# Designing a minibinder against a Flavobacteriales transcription elongation factor

Target, a transcription elongation factor from Flavobacteriales: MNKKHIRKDVIQHLIQLKQNEIDALKESERIYAEGADLDEESSLELDDFAQQSQSTDAARSLRVRINQATEDLENFKALKPELVDEITEGNVVFTDKVNFVIGLSFKDFEWENKKFVGISTQAPIFDALVGKRAGDKLEFNGINYTIEEIL

Starting minibinder: SISEELIESIIEGIEEAKEYLKENKGEEGEELVEDLDEVKDLLIELIKEGALEDEEFEEAAFSFYITLIANYHDIEVLSESIEKFKKIVQ

A model of the two together, with the target as the first chain:
Amino acid sequence: MNKKHIRKDVIQHLIQLKQNEIDALKESERIYAEGADLDEESSLELDDFAQQSQSTDAARSLRVRINQATEDLENFKALKPELVDEITEGNVVFTDKVNFVIGLSFKDFEWENKKFVGISTQAPIFDALVGKRAGDKLEFNGINYTIEEIL
Amino acid sequence: SISEELIESIIEGIEEAKEYLKENKGEEGEELVEDLDEVKDLLIELIKEGALEDEEFEEAAFSFYITLIANYHDIEVLSESIEKFKKIVQ
């Protein structure tokens, strides 16, 4: 599999994982929104009002998270990475410790028995990675990495 | 040992993450700070017990550490990572 094919497959896998996360948040939002829609004929006890208010607040909080995650994913999909000498947004980076996808924050995931983490440009380690080249070394929080390949 | 060095690095990363969360994330940040303190306490107990060269733990701890330092600004990613790691260390 050539380098551009590998990059594309890893990126597509991350996109699907992020979309699954967004879909799960949307389902949770739908459930809380239904819980906020209480029947007026039901007993209007204090607990009923409290639960309705809590469900409304939860749904609103989830909507904020959904909107942010969706925007982040759309921005990531709009990147047009190229094979480059220096790490930049949109690259897939292989190291001797863990591998990175640059441009979208996401928890560790596996692809073809290799471990990856999605990082955004706001991640603390991003400033240490950007501009590095294959063969370069870096230290972050006491851990040493060697950059093996940039796709 | 290698596991102790990794645990110490995680604890340092936790303190950096807590500092950021307290400054930037309000009430949601406070919940995560409490979760991170719980993880820290669990890790300190592991050091006291002399635990241990366990490949599964070291792999999970390194994954947690990398996610922590890379993504602590993202409430959702951090929360999921904490939950996943707690299942391993409890």
């Amino acid at each position: 599999m050539n380098k551009k094919h590998i990059r594309k497959d890893v990126i597509q896998h991350l996109i699907q994982l992020k979309q699954n996360e967004i879909d799960a948040l949307k389902e949770s939002e739908r459930i809380y929104a239904e819980g906020a829609d209480l029947d007026e004929e039901s007993s209007l006890e204090l607990d009923d009002f409290a639960q309705q208010s809590q469900s409304t607040d939860a749904a609103r909080s989830l909507r904020v998270r959904i909107n942010q995650a969706t925007e982040d994913l759309e921005n990531f999909k709009a990147l047009k990475p190229e094979l480059v000498d220096e790490i930049t947004e949109g690259n897939v980076v292989f190291t001797d410790k863990v591998n990175f996808v640059i441009g979208l924050s996401f928890k560790d995931f596996e692809w073809e028995n290799k471990k990856f983490v999605g990082i955004s440009t706001q991640a603390p380690i991003f400033d240490a990675l950007v501009g590095k080249r294959a063969g370069d070394k870096l230290e972050f929080n006491g851990i040493n990495y060697t950059i093996e390949e940039i796709l | 040992s290698i596991s102790e060095e990794l645990i110490e690095s995680i604890i340092e990363g936790i303190e950096e993450a807590k500092e950021y969360l307290k400054e930037n994330k309000g009430e949601e940040g406070e919940e995560l700070v409490e979760d991170l303190d719980e993880v820290k306490d669990l890790l300190i107990e592991l050091i006291k017990e002399g635990a241990l060269e366990d490949e599964e733990f070291e792999e999970a701890a390194f994954s947690f550490y990398i996610t922590l330092i890379a993504n602590y600004h993202d409430i959702e990613v951090l929360s999921e990572s904490i939950e996943k790691f707690k299942k391993i260390v409890q």

Nothing here was tested at the bench: the structures and all effects on binding are a model's predictions.

## Step 1: S9L

Q: The starting design, our first reference, has no reliable pose on the target, so its residues have no known contacts. What does leucine do in place of Ser9 in the binder's first helix?

A: The ranking hardly moves. The pose remains uncertain, and the substitution is dropped.

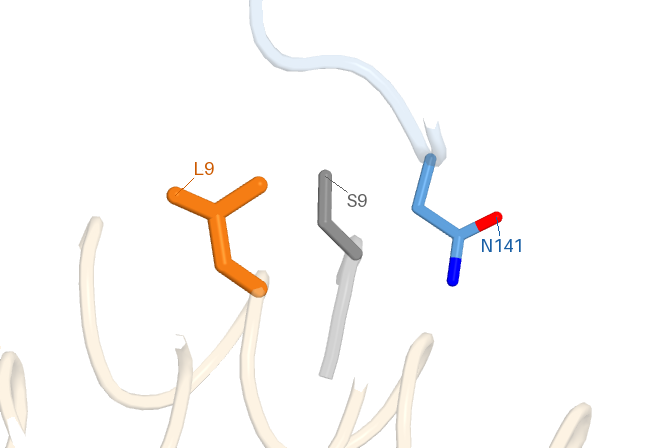
S9L near target Asn141, with the old side chain in gray, the new one in orange and target residues in blue. Dashes in these pictures mark polar contacts in a single prediction; only those that persist from model to model count as bonds in the text.

## Step 2: T67H/A70Q

Q: What if Thr67 and Ala70, in the binder's third helix, become the larger, polar histidine and glutamine?

A: The pair ranks worse and is discarded. Neither version docks convincingly, so contacts cannot tell us why.

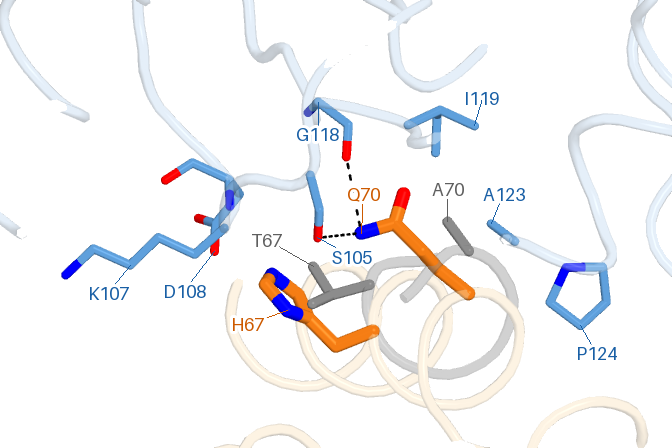
T67H/A70Q with target Ser105, Lys107, Asp108 and Pro124.

## Step 3: H73N

Q: Binder His73 sits in the loop after the third helix. What happens when it becomes asparagine?

A: Predicted affinity rises sharply, and H73N becomes the reference. A credible pose appears, with Asn73 resting against target Gln122. The smaller amide may fit where the histidine ring could not, or better suit the shape of the loop.

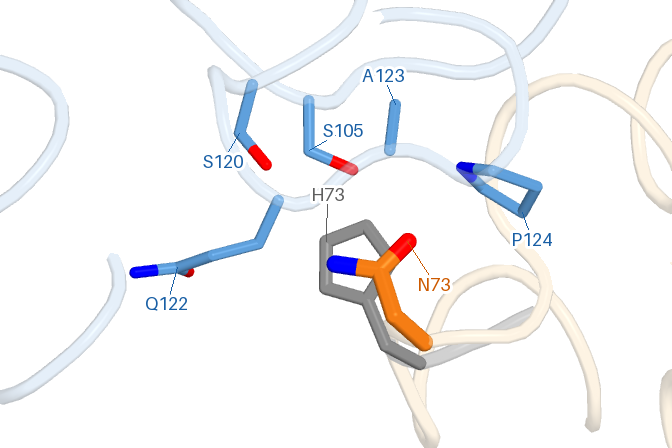
H73N with target Ser120, Gln122, Ala123 and Pro124.

## Step 4: G13A/Y65H

Q: Binder Gly13, in the first helix, grazes target Asn141. Tyr65, in the third, hydrogen-bonds to the backbone of target Phe140 and leans on Asn141 and Ile143. How do alanine and histidine compare?

A: They are expected to enhance affinity, and both are kept. Ala13 has no lasting contact, and His65 only brushes target Ile143, but their neighbors shift. Binder Ile66 gains target Asp108 and Lys115. Binder Ile69 gains target Ile143 while losing Asn141 and a backbone hydrogen bond to Ile125, and binder Glu80 loses its salt bridge to target Lys107.

The third helix may sit better this way, or alanine may steady the first helix, as it often does when replacing glycine.

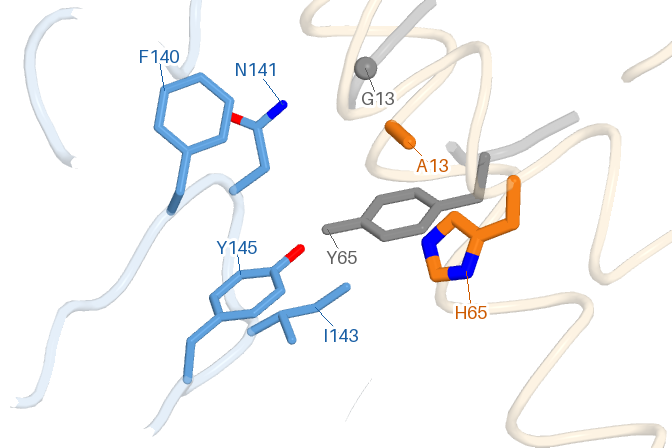
G13A/Y65H with target Phe140, Asn141, Ile143 and Tyr145.

## Step 5: I66M/I69Y

Q: In the binder's third helix, Ile66 nestles among target Val98, Asp108, Lys115 and Val117, while Ile69 lies against Phe140 and Ile143. What do methionine and tyrosine do here?

A: The pair is predicted to be very harmful and is rejected. The binder no longer has a dependable pose. These largely hydrophobic strand surfaces may suit compact, branched side chains better than a flexible chain or a bulky ring.

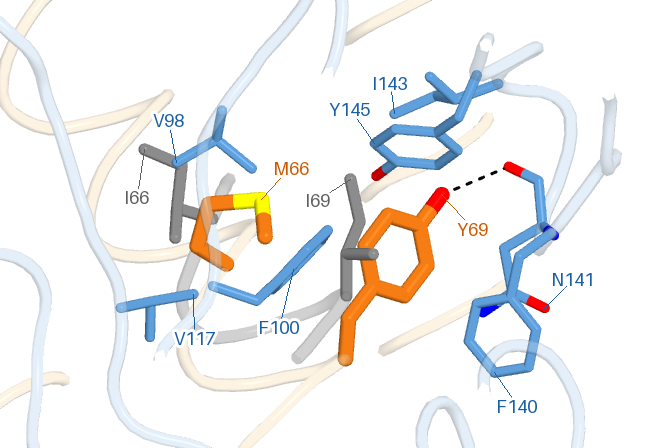
I66M/I69Y with target Val98, Val117, Phe140 and Ile143.

## Step 6: S63D/N71D

Q: Binder Ser63, in the third helix, hydrogen-bonds to target Asp108. Loop residue Asn71 bonds to target Ser105 and the backbone of Phe106 and Gly118. What if both become aspartate?

A: Predicted affinity falls steeply, so the reference stays. No trustworthy pose remains. Asp63 would bring a negative charge up to target Asp108, and Asp71 lacks asparagine's hydrogen-bond donor; either could be responsible.

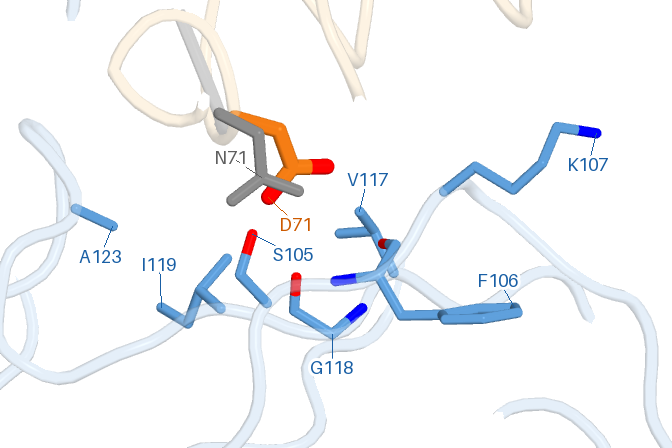
N71D laid onto the reference's pose, with target Ser105, Phe106 and Gly118.

## Step 7: E16R/A70L

Q: Binder Glu16, in the first helix, just reaches target Asn141, and Ala70 sits against target Val117. How do arginine and leucine fare?

A: This variant ranks worse and is set aside. It docks differently, with Leu70 on target Glu21 and Arg65, and Arg16 skimming target Ala24. Leucine may be too large for the original site, though the charge reversal could also matter.

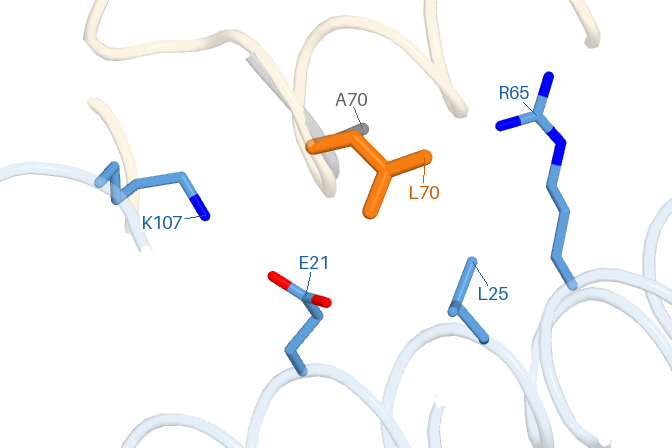
A70L with target Glu21, Leu25 and Arg65, the reference binder overlaid on the variant's pose.

## Step 8: A70S/K84A

Q: Suppose binder Ala70, against target Val117, becomes serine, while Lys84, in the fourth helix near the similarly charged target Lys107, becomes alanine. What follows?

A: The pair is expected to reduce affinity greatly and is dropped. Ser70 still meets target Val117, and Ala84 makes no stable contact. Binder Ile66 loses target Asp108, Ile69 trades target Ile143 for Asn141, and Glu80 regains its salt bridge to target Lys107. Removing a repulsion should help, so a hydroxyl in hydrophobic surroundings is the likelier problem, though it was not tried alone.

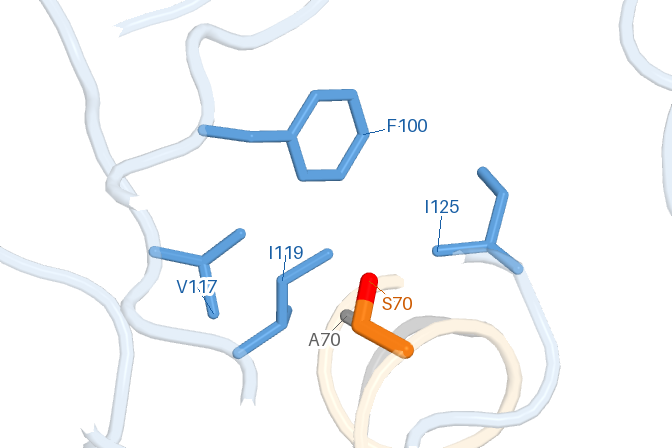
A70S with target Phe100, Val117, Ile119 and Ile125.

## Step 9: I66L/N71S

Q: Binder Ile66 touches target Val98, Asp108, Lys115 and Val117, and Asn71 bonds to target Ser105, Phe106 and Gly118. What comes of swapping in leucine and serine?

A: The design ranks far worse, and neither substitution is kept. Leu66 retains only target Val98, and Ser71 loses the hydrogen bonds. Binder Ile69 slides from target Ile143 toward Asn141 and the Ile125 backbone, while Asn73 moves from target Pro124 to Gln122. Leucine probably branches in the wrong place, and serine may be too short to bridge asparagine's partners.

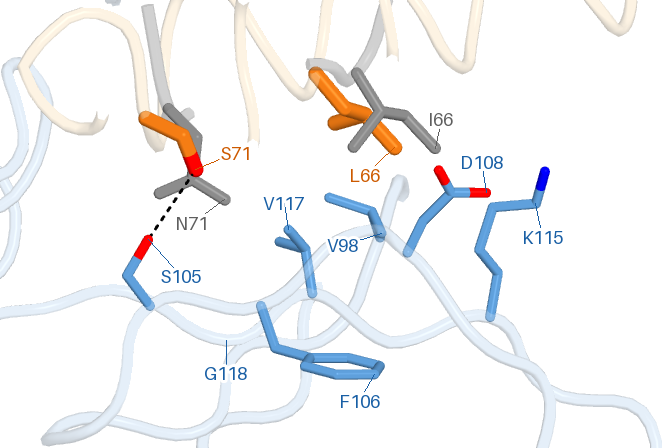
I66L/N71S with target Val98, Ser105, Val117 and Gly118.

## Step 10: E59N/A70G

Q: Binder Glu59, in the third helix, has no regular target partner, while Ala70 contacts target Val117. What about asparagine and glycine?

A: Predicted affinity falls a long way, leaving the reference unchanged. Asn59 grazes target Lys115, and Gly70 gives up Val117 for faint contacts around target Ile119 and Ile125. The binder's fourth helix gains contact with target Phe106 and Lys107, but its Ile66 and Ile69 lose partners. Removing the methyl may leave a gap, and both new residues tend to weaken helices.

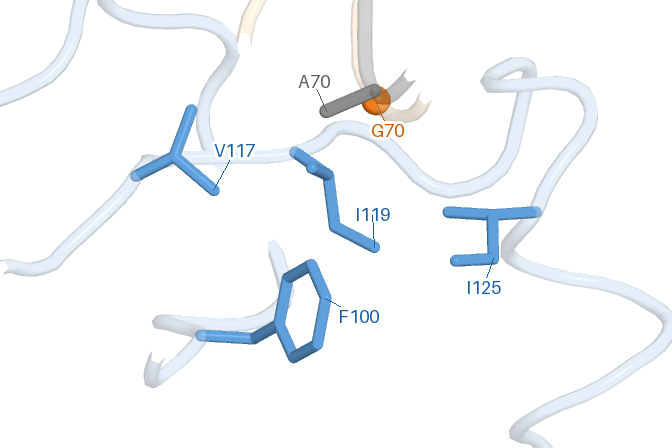
A70G with target Phe100, Val117, Ile119 and Ile125.

## Step 11: S9A/V77I

Q: Binder Ser9 makes no consistent target contact, and Val77, in the fourth helix, lightly touches target Ser105, Phe106 and Lys107. What do alanine and isoleucine bring?

A: The pair is predicted to be helpful and becomes the reference. Ile77 now presses against target Ser105 and Phe106, its extra carbon plausibly closing a gap. Ala9 stays clear of the target but may contribute by favoring the helix.

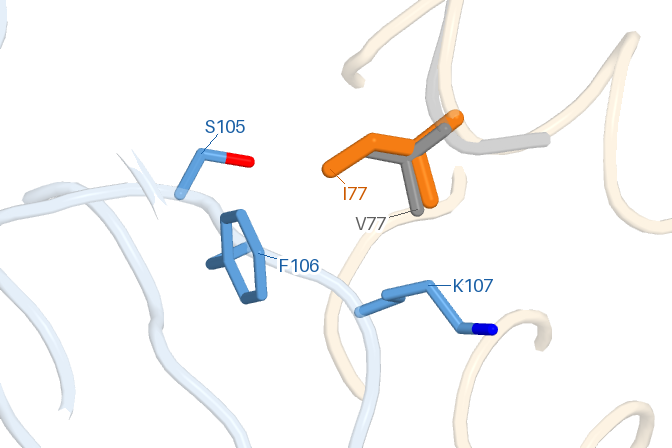
V77I with target Ser105, Phe106 and Lys107.

## Step 12: I69N/N71D

Q: Binder Ile69 covers target Phe140 and Ile143, and Asn71 bonds to target Ser105 and the Gly118 backbone. How does the design respond to asparagine at 69 and aspartate at 71?

A: It ranks much worse, and the pair is discarded. In an altered pose, Asn69 touches target Phe140 and hydrogen-bonds to Asn141, while Asp71 only skims target Gln122. The new bond apparently cannot repay the lost hydrophobic contact and loop bonds.

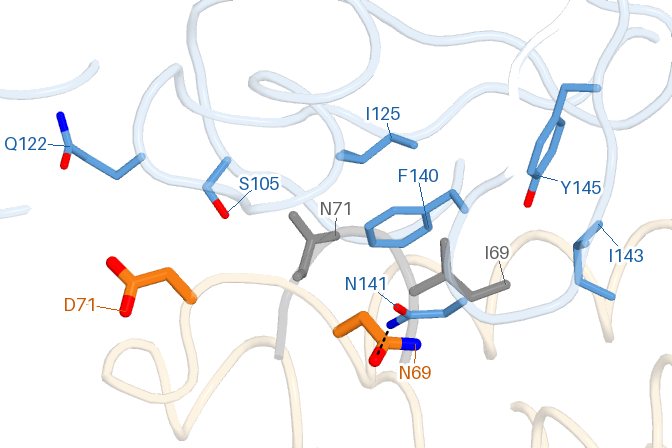
I69N/N71D with target Ser105, Gln122, Phe140 and Asn141.

## Step 13: I66V

Q: Binder Ile66 spans target Val98, Asp108, Lys115 and Val117. What does valine, one carbon smaller, do on its own?

A: It is expected to reduce affinity, so isoleucine stays. Val66 keeps the two target valines but no longer reaches Asp108 or Lys115. Taken with the methionine and leucine variants, this suggests that both isoleucine's reach and its branching matter.

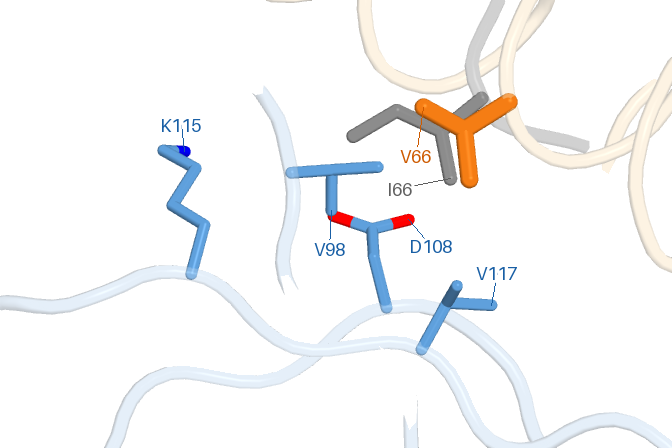
I66V with target Val98, Asp108, Lys115 and Val117.

## Step 14: I77T/K84Y

Q: Binder Ile77 rests on target Ser105 and Phe106, and Lys84 lies near target Lys107. What if they become threonine and tyrosine?

A: A large fall in predicted affinity rules the pair out. Thr77 keeps only a trace of contact with target Ser105, Tyr84 finds no steady partner, and binder Ile69 loses target Ile143. Threonine is probably too small and polar here, although losing Lys84 may also count.

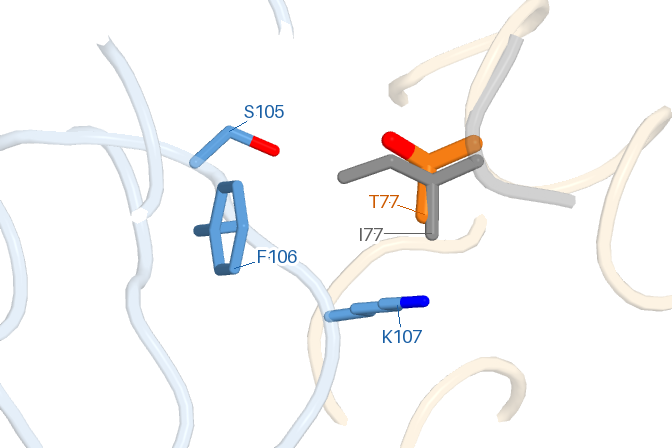
I77T with target Ser105, Phe106 and Lys107.

## Step 15: S63H/E76Q

Q: Binder Ser63 hydrogen-bonds to target Asp108, and Glu76, in the fourth helix, forms a salt bridge with target Arg65. How do histidine and glutamine compare?

A: They are predicted to be harmful and are not kept. His63 still bonds to target Asp108, and Gln76 hydrogen-bonds to target Arg65, but the charge pairing is gone. Binder Ile66 also loses target Lys115, and Ile69 loses target Ile143, perhaps because the bulkier histidine nudges their helix.

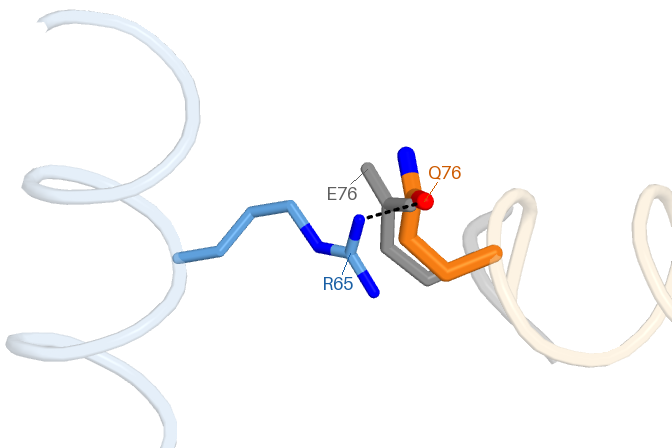
E76Q with target Arg65.

## Step 16: S63T/I77L

Q: With binder Ser63 bonded to target Asp108 and Ile77 against target Ser105 and Phe106, what do their close relatives threonine and leucine do?

A: The variant ranks far worse and is dropped. Thr63 touches target Asp108 without the hydrogen bond, and Leu77 shifts to target Lys107. Binder Ile66 loses target Asp108 and Lys115, and Ile69 loses target Ile143. Side-chain shape seems to matter even when the chemistry is similar.

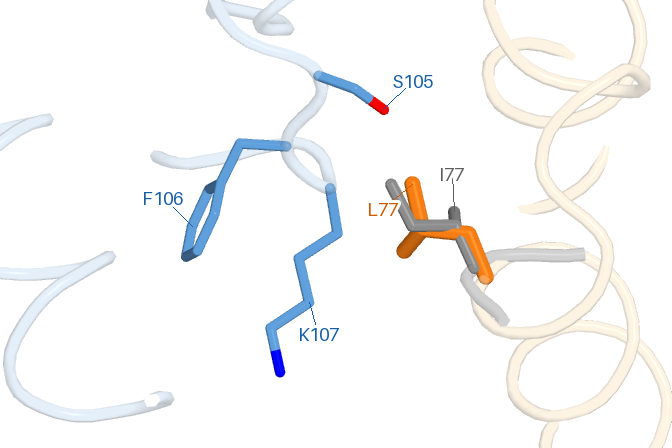
I77L with target Ser105, Phe106 and Lys107.

## Step 17: I69Y/D74S

Q: Binder Ile69 lies on target Phe140 and Ile143, and loop residue Asp74 hydrogen-bonds to target Ser105. What happens with tyrosine and serine?

A: Predicted affinity falls heavily, and the reference stands. The pose becomes uncertain, as it did with the earlier Tyr69 variant. That points toward the bulky ring, but both variants carry a second substitution, and losing Asp74's bond could contribute here.

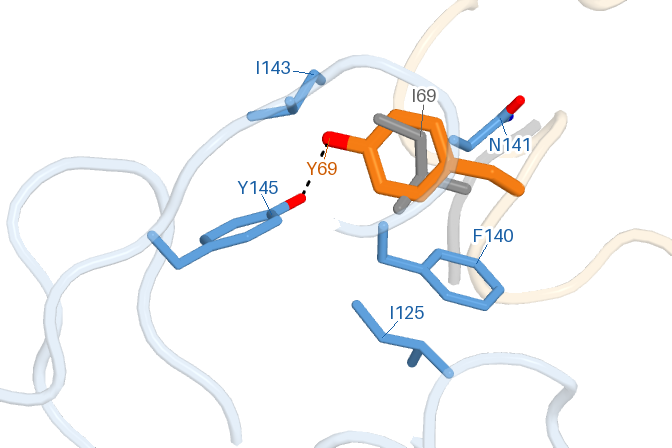
I69Y with target Ile125, Phe140, Asn141 and Ile143.

## Step 18: T67I/Y72V

Q: Binder Thr67, in the third helix, has no persistent target contact, and loop residue Tyr72 leans on target Pro124. What do isoleucine and valine change?

A: Together they are expected to enhance affinity, and both are kept. Ile67 reaches target Lys107, plausibly along the hydrocarbon part of its side chain. Val72 still meets target Pro124, and binder Asn73 gains a hydrogen bond to target Ser120. The smaller valine may let the loop settle, though the two effects cannot be separated.

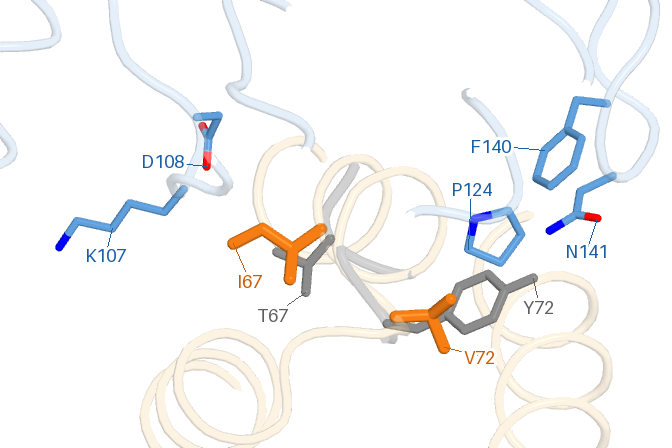
T67I/Y72V with target Lys107, Asp108 and Pro124.

## The resulting design

The best design overall carries S9A/G13A/Y65H/T67I/Y72V/H73N/V77I. It ranks far better than the start, and its interface is predicted with confidence.

Final sequence: SISEELIEAIIEAIEEAKEYLKENKGEEGEELVEDLDEVKDLLIELIKEGALEDEEFEEAAFSFHIILIANVNDIEILSESIEKFKKIVQ

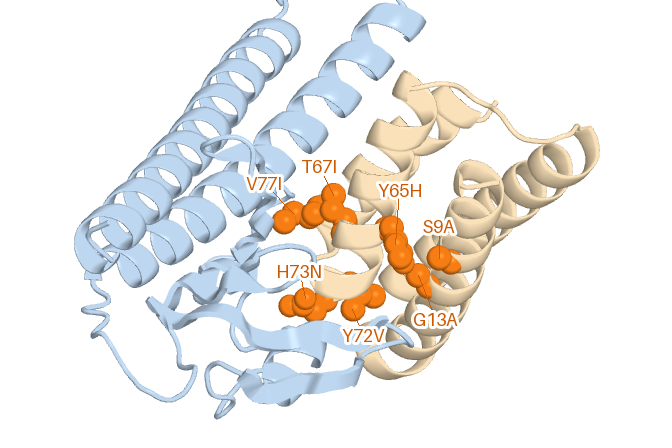
The final complex, with the target in pale blue, the binder in pale orange and side chains that differ from the start as orange spheres.

## What this target wants from a binder

The predictions favor closely fitted hydrophobic side chains on the binder's third helix: Ile66 against target Val98, Asp108, Lys115 and Val117, Ile69 on Phe140 and Ile143, a small Ala70 on Val117, and Ile67 on Lys107. Binder Ser63 adds a hydrogen bond to target Asp108.

In the binder's loop, they favor compact residues, mostly polar. Asn71 bonds to target Ser105 and the Gly118 backbone, Val72 covers target Pro124, and Asp74 also bonds to target Ser105. Asn73, bonded to target Ser120, is the only substitution that improves the ranking when tried alone.

The binder's fourth helix does best with an acidic Glu76 opposite target Arg65 and Ile77 against target Ser105, Phe106 and Lys107. From the first helix, binder Glu16 and Tyr20 add contacts with target Asn141 and Pro124, respectively.

The predictions argue against shrinking or reshaping binder Ile66, putting tyrosine or asparagine at 69, replacing Ala70 or Asn71, using leucine or threonine at 77, and placing an acid opposite target Asp108. Apart from I66V, these warnings come from paired substitutions, so each position's share remains an inference.